# A nanobody against a YlxR family protein from Rothia

A cysteine in a loop near the N-terminus of the target, a YlxR family protein from Rothia, met the starting nanobody in two ways: it lay against an aromatic ring and shared a backbone hydrogen bond with a glycine. All structures and outcomes here were computed predictions, unverified by experiment.

Target sequence: MRTCVGCRATEPAQVLTRVALQTVEGSTPAAVFDEQRTLGGRGAWIHPGKDCLDKALKKGAFNRAFRTRVTTDQLVIKT

Starting nanobody (VHH): QLQLVETGGGLVKPGGSLRLSCVVSGFTSSSSYMAWVRQAPGKELEWVSSIFTDVGKTYYEDSVKGRFTISTDNAKNTLYLQMSSLKPEDTAVYYCARLDYSDDDDGGYKRHWGQGTQVTVSS

Predicted starting complex, target first:
Amino acid sequence: MRTCVGCRATEPAQVLTRVALQTVEGSTPAAVFDEQRTLGGRGAWIHPGKDCLDKALKKGAFNRAFRTRVTTDQLVIKT
Amino acid sequence: QLQLVETGGGLVKPGGSLRLSCVVSGFTSSSSYMAWVRQAPGKELEWVSSIFTDVGKTYYEDSVKGRFTISTDNAKNTLYLQMSSLKPEDTAVYYCARLDYSDDDDGGYKRHWGQGTQVTVSS
Repeated sequence: MRTCVGCRATEPAQVLTRVALQTVEGSTPAAVFDEQRTLGGRGAWIHPGKDCLDKALKKGAFNRAFRTRVTTDQLVIKT
Repeated sequence: QLQLVETGGGLVKPGGSLRLSCVVSGFTSSSSYMAWVRQAPGKELEWVSSIFTDVGKTYYEDSVKGRFTISTDNAKNTLYLQMSSLKPEDTAVYYCARLDYSDDDDGGYKRHWGQGTQVTVSS
């Protein structure tokens, strides 16, 4: 069970999308979708779709989840 | 009032098939997340399958993958679960569930449940 960082509902991890950090030396880490769950480190979990992503972005939920400033410009919902 | 009504349950022999339906009626808020959950006698609730229609994604519990298919018909406000290759361990009450996201900026959600439909798989 994992908690969605957007709406705060607790779900089976299978229905949530993992978000992980890509670190680049000398740069702010980037939050990216880790749909294959292959990236290491701390993860954040979120429902698929725009509703929870928008809530998370508005509240700074990824900065809080990763305990550091992160960029979120790569967190894009494809149609 | 939002209402979820499940139908389509019954008695079937192992290897058989059933299609469950869940009709959504009443006032609805924005949400595309729906699920099937089941409870066997004396057991905890078990998540079965979920569908996120706005992104076209479906998810299944491992023991039902390849046997069950979740789908929707938006024109009829209906969620389906097509069950095939049924086994005695699939015997349970099956509930339709919906999660509505709160409109508030603070986040939040509300879960809605149907009354359930009995599925019995027995020789």

Numbering is sequential along each chain, with no antibody scheme applied. The binder's CDR3 ran along target residues Cys7 to Glu11 and reached the helix bearing Lys55, while CDR2 covered target Val15, His47 and Pro48. Each variant was made from, and compared with, the best binder so far, called the parent sequence.

## 1. Phe52Asn + Arg111Tyr

With Phe52Asn + Arg111Tyr, predicted affinity worsened. In the parent sequence, Phe52 of CDR2 rested on target Val15, His47 and Pro48, while Arg111 of CDR3 formed a salt bridge with target Glu11 and a hydrogen bond to the Thr10 backbone. The variant could not be placed reliably. Losing either the ring or the charge may have been responsible.

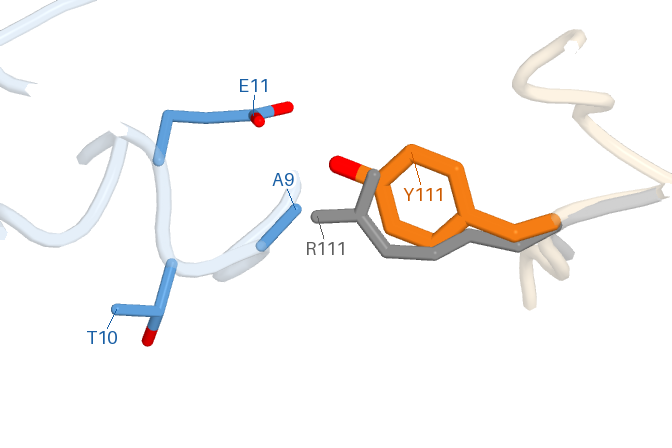
Arg111Tyr laid onto the parent's pose, with the old side chain gray, the new one orange, and target Ala9, Thr10 and Glu11 blue. These views use one predicted model apiece and draw its polar contacts as dashes; the text goes by what most predictions agree on, which may be fewer bonds.

## 2. Tyr33His + Gly108Ser

As a variant of the parent sequence, Tyr33His + Gly108Ser was predicted to bind about equally well, and was not kept. CDR1 residue 33 traded target Glu11 for His47, and Ser108 in CDR3 lost the backbone bond to target Cys7. Binder Tyr101 gained a hydrogen bond to target His47 as binder Asp104 lost its bond to Lys55, so the changes may have cancelled.

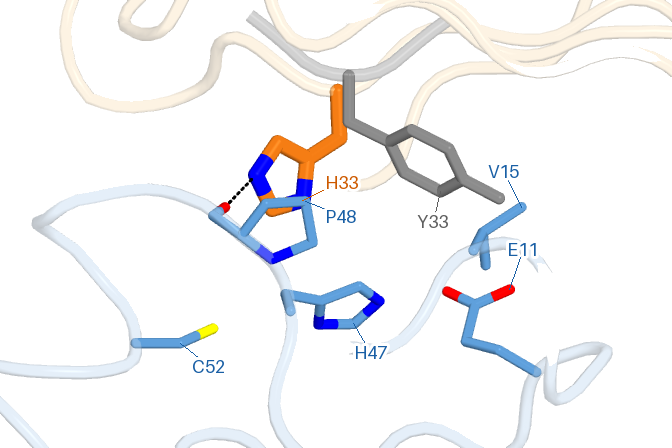
Tyr33His with target Glu11, Val15 and His47.

## 3. Phe52Asn + Gly108Arg

Phe52Asn + Gly108Arg was likely a setback. No dependable pose emerged. Small, polar asparagine may have covered target Val15 and Pro48 poorly, or arginine may have crowded the backbone's approach to target Cys7.

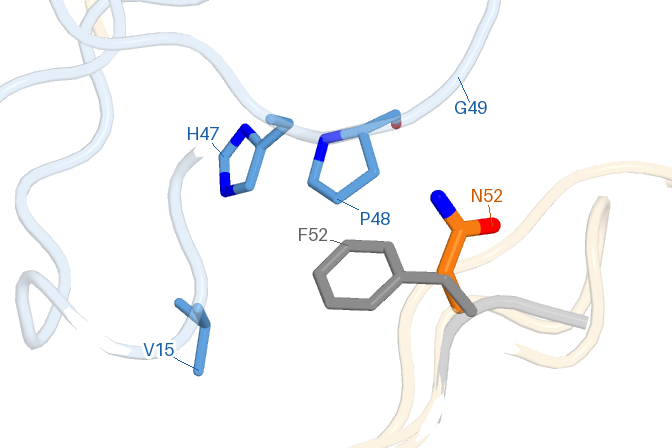
Phe52Asn laid onto the parent's pose, with target Val15, His47 and Pro48.

## 4. Tyr101Phe + Tyr109His

The binder was altered by Tyr101Phe + Tyr109His, and its modelled grip tightened. In CDR3, Phe101 kept tyrosine's contacts with target Cys7, His47, Asp51 and Cys52, suggesting that the hydroxyl was dispensable. His109 left target Arg8, stayed against Ala9 and hydrogen-bonded to the Cys7 backbone, which binder Gly108 released. Binder Leu99 also met target Ala9. Both edits were carried forward, their shares of the gain unknown.

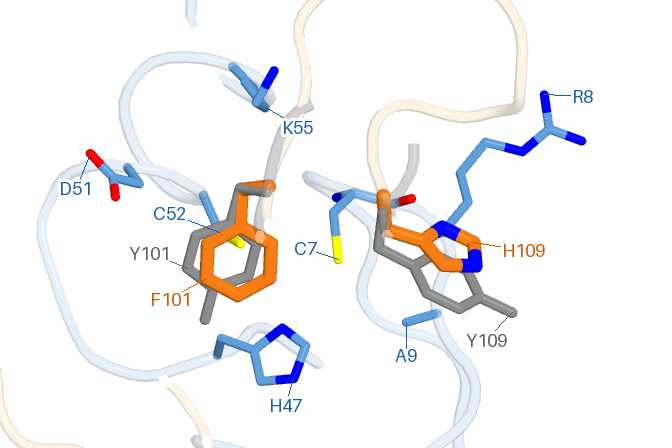
Tyr101Phe + Tyr109His with target Cys7, Ala9, His47 and Cys52.

## 5. Leu99Pro + His109Tyr

With Leu99Pro + His109Tyr, computed affinity fell sharply, and the binder's placement became uncertain. Both original CDR3 residues had touched target Ala9. Proline may have distorted the base of the loop, and tyrosine may have forfeited histidine's bond to target Cys7.

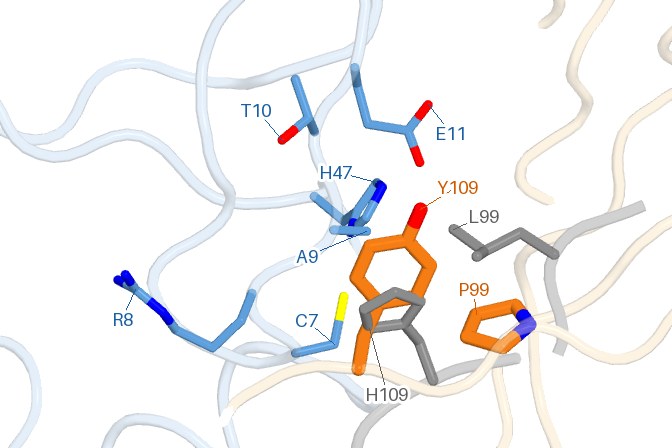
Leu99Pro + His109Tyr with target Cys7, Ala9 and Glu11.

## 6. Phe101Trp + Ser102Asp

The variant Phe101Trp + Ser102Asp was modelled as about as effective as the parent sequence, which stayed in place. Trp101 retained phenylalanine's contacts, reached target Lys55 and hydrogen-bonded to Asp51. Asp102 preserved serine's backbone bond to target Lys55. The site apparently had room for a larger ring, though the added contacts brought the pair no clear benefit.

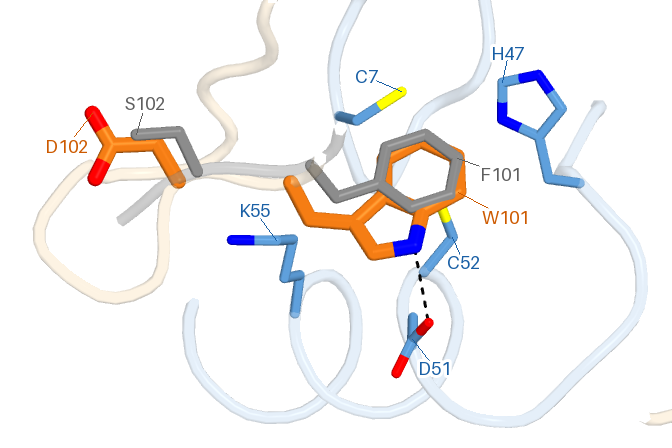
Phe101Trp + Ser102Asp with target His47, Asp51 and Lys55.

## 7. Leu99Pro + Lys110Tyr

Leu99Pro + Lys110Tyr was likely a large setback, and gave no trustworthy complex. Binder Lys110 had made no lasting target contact, whereas Leu99 had leaned on target Ala9. Proline, which restricts the backbone and lacks an amide hydrogen, was again a suspect, although it had not been tested alone.

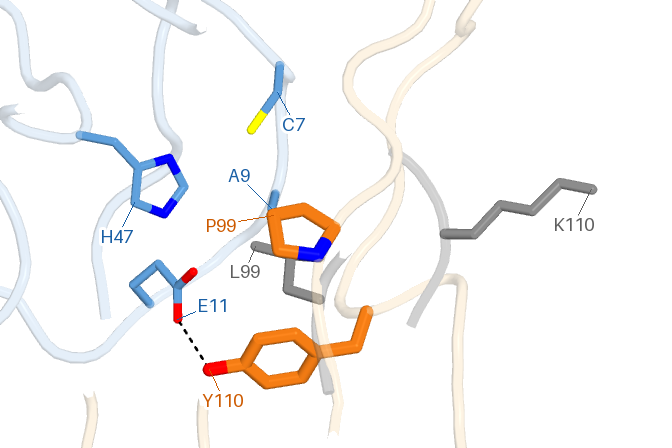
Leu99Pro + Lys110Tyr with target Cys7, Ala9 and Glu11.

## 8. Val55Thr + Tyr59Asn

Altering CDR2 by Val55Thr + Tyr59Asn greatly loosened the predicted grip. Val55 had touched target Pro48, and Tyr59 target Val15. Both replacements offered less nonpolar surface to these hydrophobic partners, a plausible cause, though there was no reliable pose to check it against.

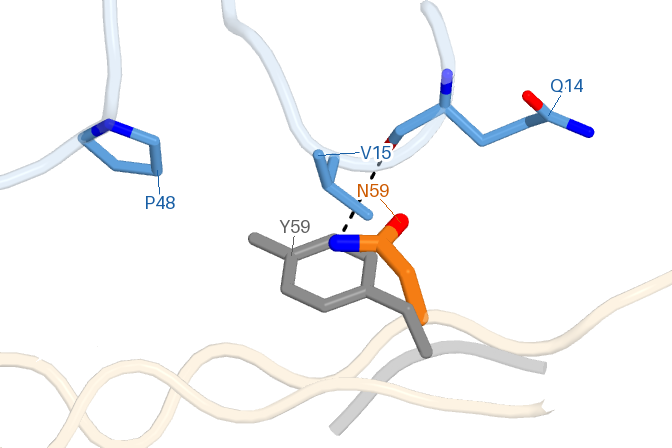
Tyr59Asn with target Gln14, Val15 and Pro48.

## 9. Gly108Arg + His109Tyr

With Gly108Arg + His109Tyr, expected affinity dropped steeply, and no binding mode was convincing. Gly108 had only grazed target Cys7, so its value may have lain in its small size or flexibility. The simultaneous loss of His109, bonded to that same cysteine, left the cause open.

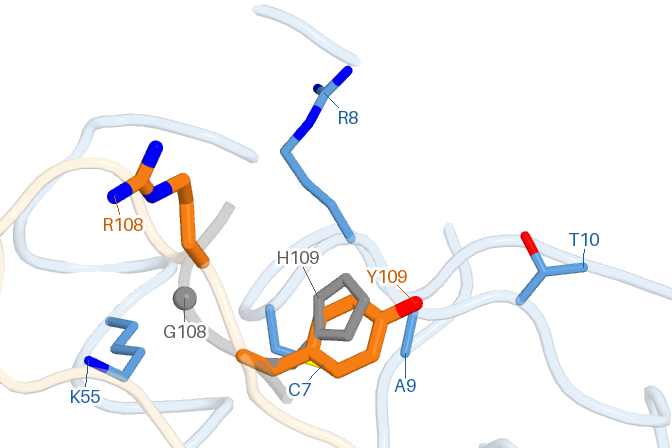
Gly108Arg + His109Tyr with target Cys7, Arg8 and Ala9.

## 10. His109Tyr + Arg111Tyr

Relative to the parent sequence, His109Tyr + Arg111Tyr was predicted to be a much weaker binder. The old residues had held the target backbone at Cys7 and Thr10 and paired with Glu11. The new geometry was unresolved, but neutral tyrosine could not have reproduced arginine's salt bridge.

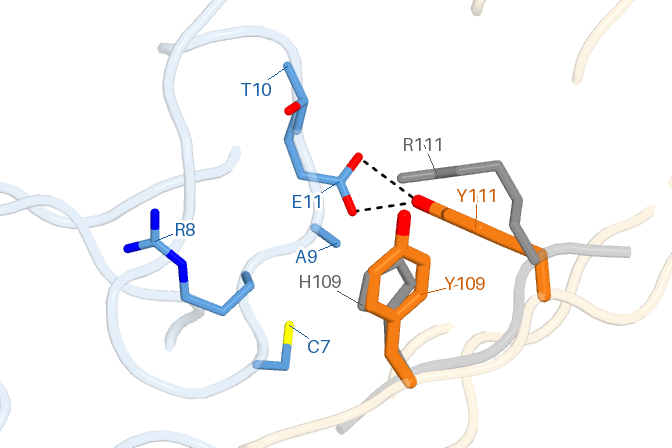
His109Tyr + Arg111Tyr with target Cys7, Thr10 and Glu11.

## 11. Tyr59Arg + Gly107Asp

Tyr59Arg + Gly107Asp was likely a large improvement. Where Tyr59 had simply rested on target Val15, Arg59 hydrogen-bonded to Thr17 and the backbones of Gln14, Val15 and Leu16, formed a salt bridge with Glu35 and lay against Pro48. Arginine's long side chain ends in a fan of hydrogen-bond donors, which suits such a cluster of oxygens.

In CDR3, Gly107 had only brushed the target, whereas Asp107 met its Arg8 and paired with its Lys59. Binder Tyr33, Asp54 and Val55 also gained contacts, while Phe101 left target His47. Either edit could have contributed, and both entered the parent sequence.

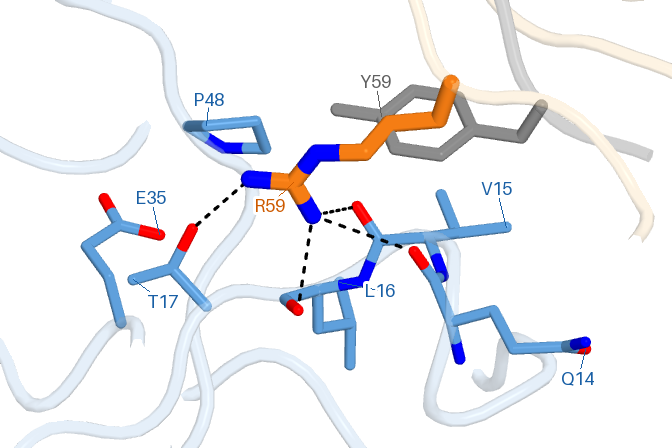
Tyr59Arg with target Gln14, Val15, Leu16, Thr17 and Glu35.

## 12. Phe52Trp + Arg59Tyr

The binder was altered by Phe52Trp + Arg59Tyr, and its computed grip loosened greatly. No credible pose remained. The reversion removed the charge facing target Glu35, and tryptophan may also have been too bulky for the patch at target Val15, His47 and Pro48.

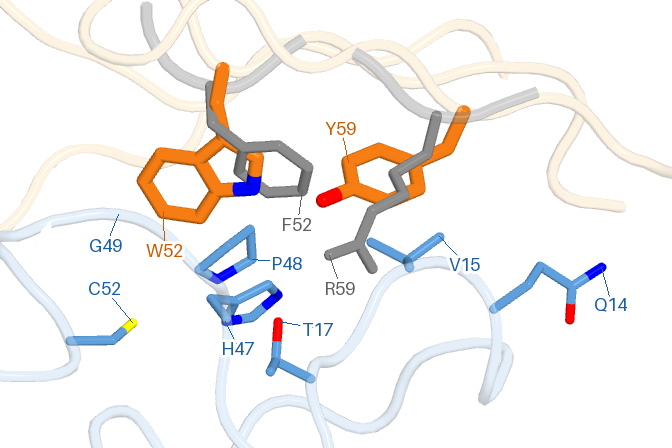
Phe52Trp + Arg59Tyr with target Val15, Thr17, His47 and Pro48.

## 13. Thr53Ile + Asp106Ile

With Thr53Ile + Asp106Ile, predicted affinity improved. Asp106 in CDR3 had scarcely reached target Lys55, but Ile106 nestled against Lys55, Lys58 and Lys59. Lysines have long hydrocarbon stems, so even a positively charged helix can offer a nonpolar surface. CDR2 residue 53 made no stable contact before or after, though an indirect effect remained possible. Both edits were carried forward.

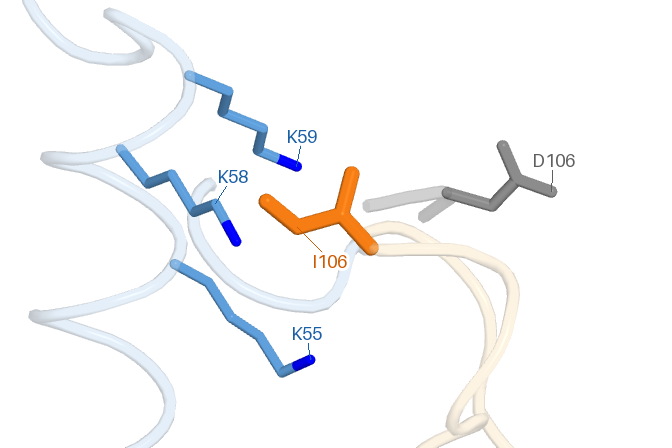
Asp106Ile with target Lys55, Lys58 and Lys59.

## 14. Ile106Asp + Asp107Glu

As a variant of the new parent sequence, Ile106Asp + Asp107Glu was modelled as a weaker binder. Asp106 let go of the target's lysines, and Glu107 lost the salt bridge to target Lys59, only skimming Cys7 and Arg8. Binder Tyr33 also shifted away from target His47 and Gly49. Fit apparently mattered more here than added negative charge.

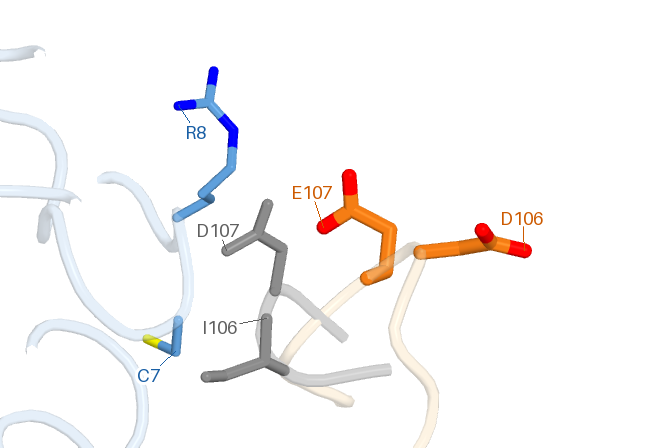
Ile106Asp + Asp107Glu with target Cys7 and Arg8, the old binder laid onto the new pose.

## 15. Arg59Tyr + Phe101His

Arg59Tyr + Phe101His was likely a major setback. Tyr59 lay against target Gln14 and Val15 without arginine's hydrogen bonds or salt bridge. The smaller, more polar His101 kept target Cys7 but lost Asp51, Cys52 and Lys55. Binder Tyr33 returned to target Glu11, which apparently did not make up for the losses in both loops.

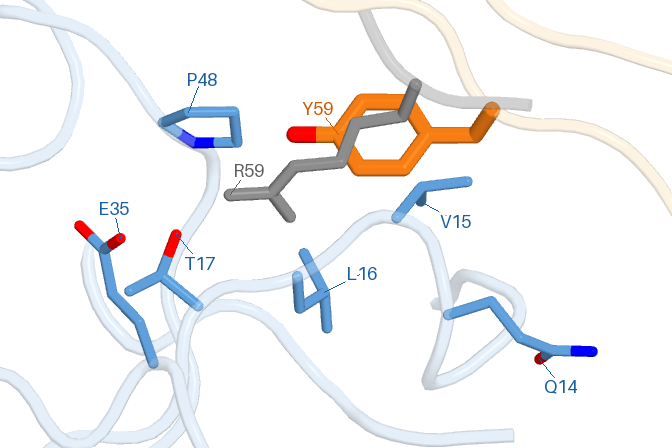
Arg59Tyr with target Gln14, Val15, Thr17 and Glu35.

## 16. Ser50Asp + Arg59Phe

Altering CDR2 by Ser50Asp + Arg59Phe left the expected grip far looser and the pose undetermined. Phenylalanine's side chain could supply none of arginine's polar bonds. Aspartate may also have put an unwelcome charge near target Val15, which Ser50 had lightly touched.

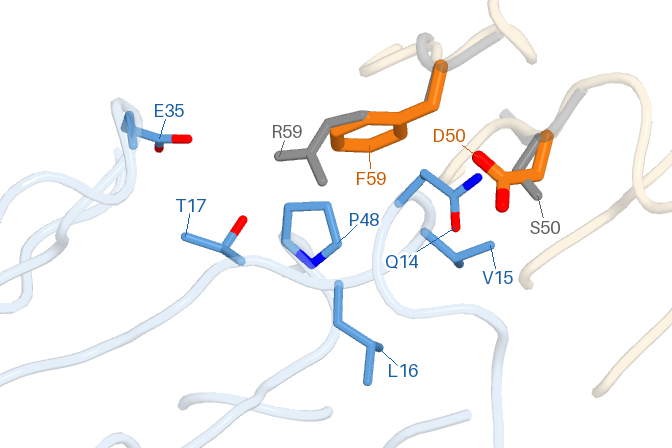
Ser50Asp + Arg59Phe laid onto the parent's pose, with target Val15, Thr17 and Glu35.

## 17. Tyr33Met + Asp54Tyr

With Tyr33Met + Asp54Tyr, computed affinity worsened greatly. Tyr33 had touched target His47, Gly49 and Cys52 and bonded to the Cys52 backbone, whereas methionine kept only His47. Tyr54 lost aspartate's bond to the target Lys50 backbone, and binder Val55 and Arg59 shed some packing. These losses seemingly outweighed any relief from removing a negative charge beside target Asp51.

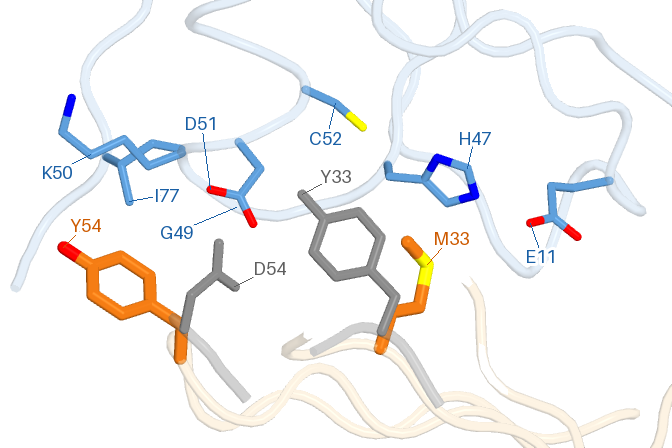
Tyr33Met + Asp54Tyr with target His47, Lys50, Asp51 and Cys52.

## The best design and what the target wanted

Variant 13 was the best overall, predicted to be far better than the start. It carried Thr53Ile + Tyr59Arg + Tyr101Phe + Asp106Ile + Gly107Asp + Tyr109His.

Final sequence: QLQLVETGGGLVKPGGSLRLSCVVSGFTSSSSYMAWVRQAPGKELEWVSSIFIDVGKTRYEDSVKGRFTISTDNAKNTLYLQMSSLKPEDTAVYYCARLDFSDDDIDGHKRHWGQGTQVTVSS

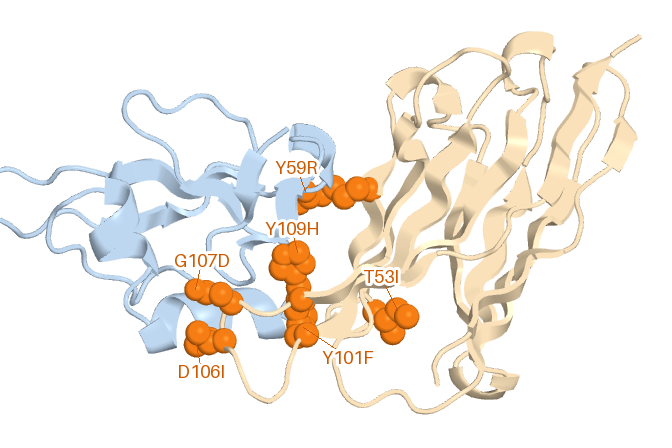
The final complex, with the target pale blue, the binder pale orange and side chains that differ from the start as orange spheres.

Because edits came in pairs, preferences at single positions remained inferences. In CDR2, the predictions favored arginine at 59, facing target Glu35, Thr17 and nearby backbone oxygens. Aromatic Tyr33, Phe52 and the unedited framework Trp47 covered the target around Val15 and His47, with nonpolar Val55 alongside and Asp54 bonding to the target Lys50 backbone.

In CDR3, they favored leucine at 99 and histidine at 109 against target Ala9, phenylalanine or tryptophan at 101 over target Cys7 and Cys52, and arginine at 111 opposite target Glu11. The target's lysine-rich helix was best met by nonpolar Ile106 beside the short acid Asp107.

The predictions argued against aromatic replacements for Arg59 or Arg111, asparagine at 52 or 59, proline at 99, arginine at 108, a return to tyrosine at 109, and adding acids merely because the target surface was basic.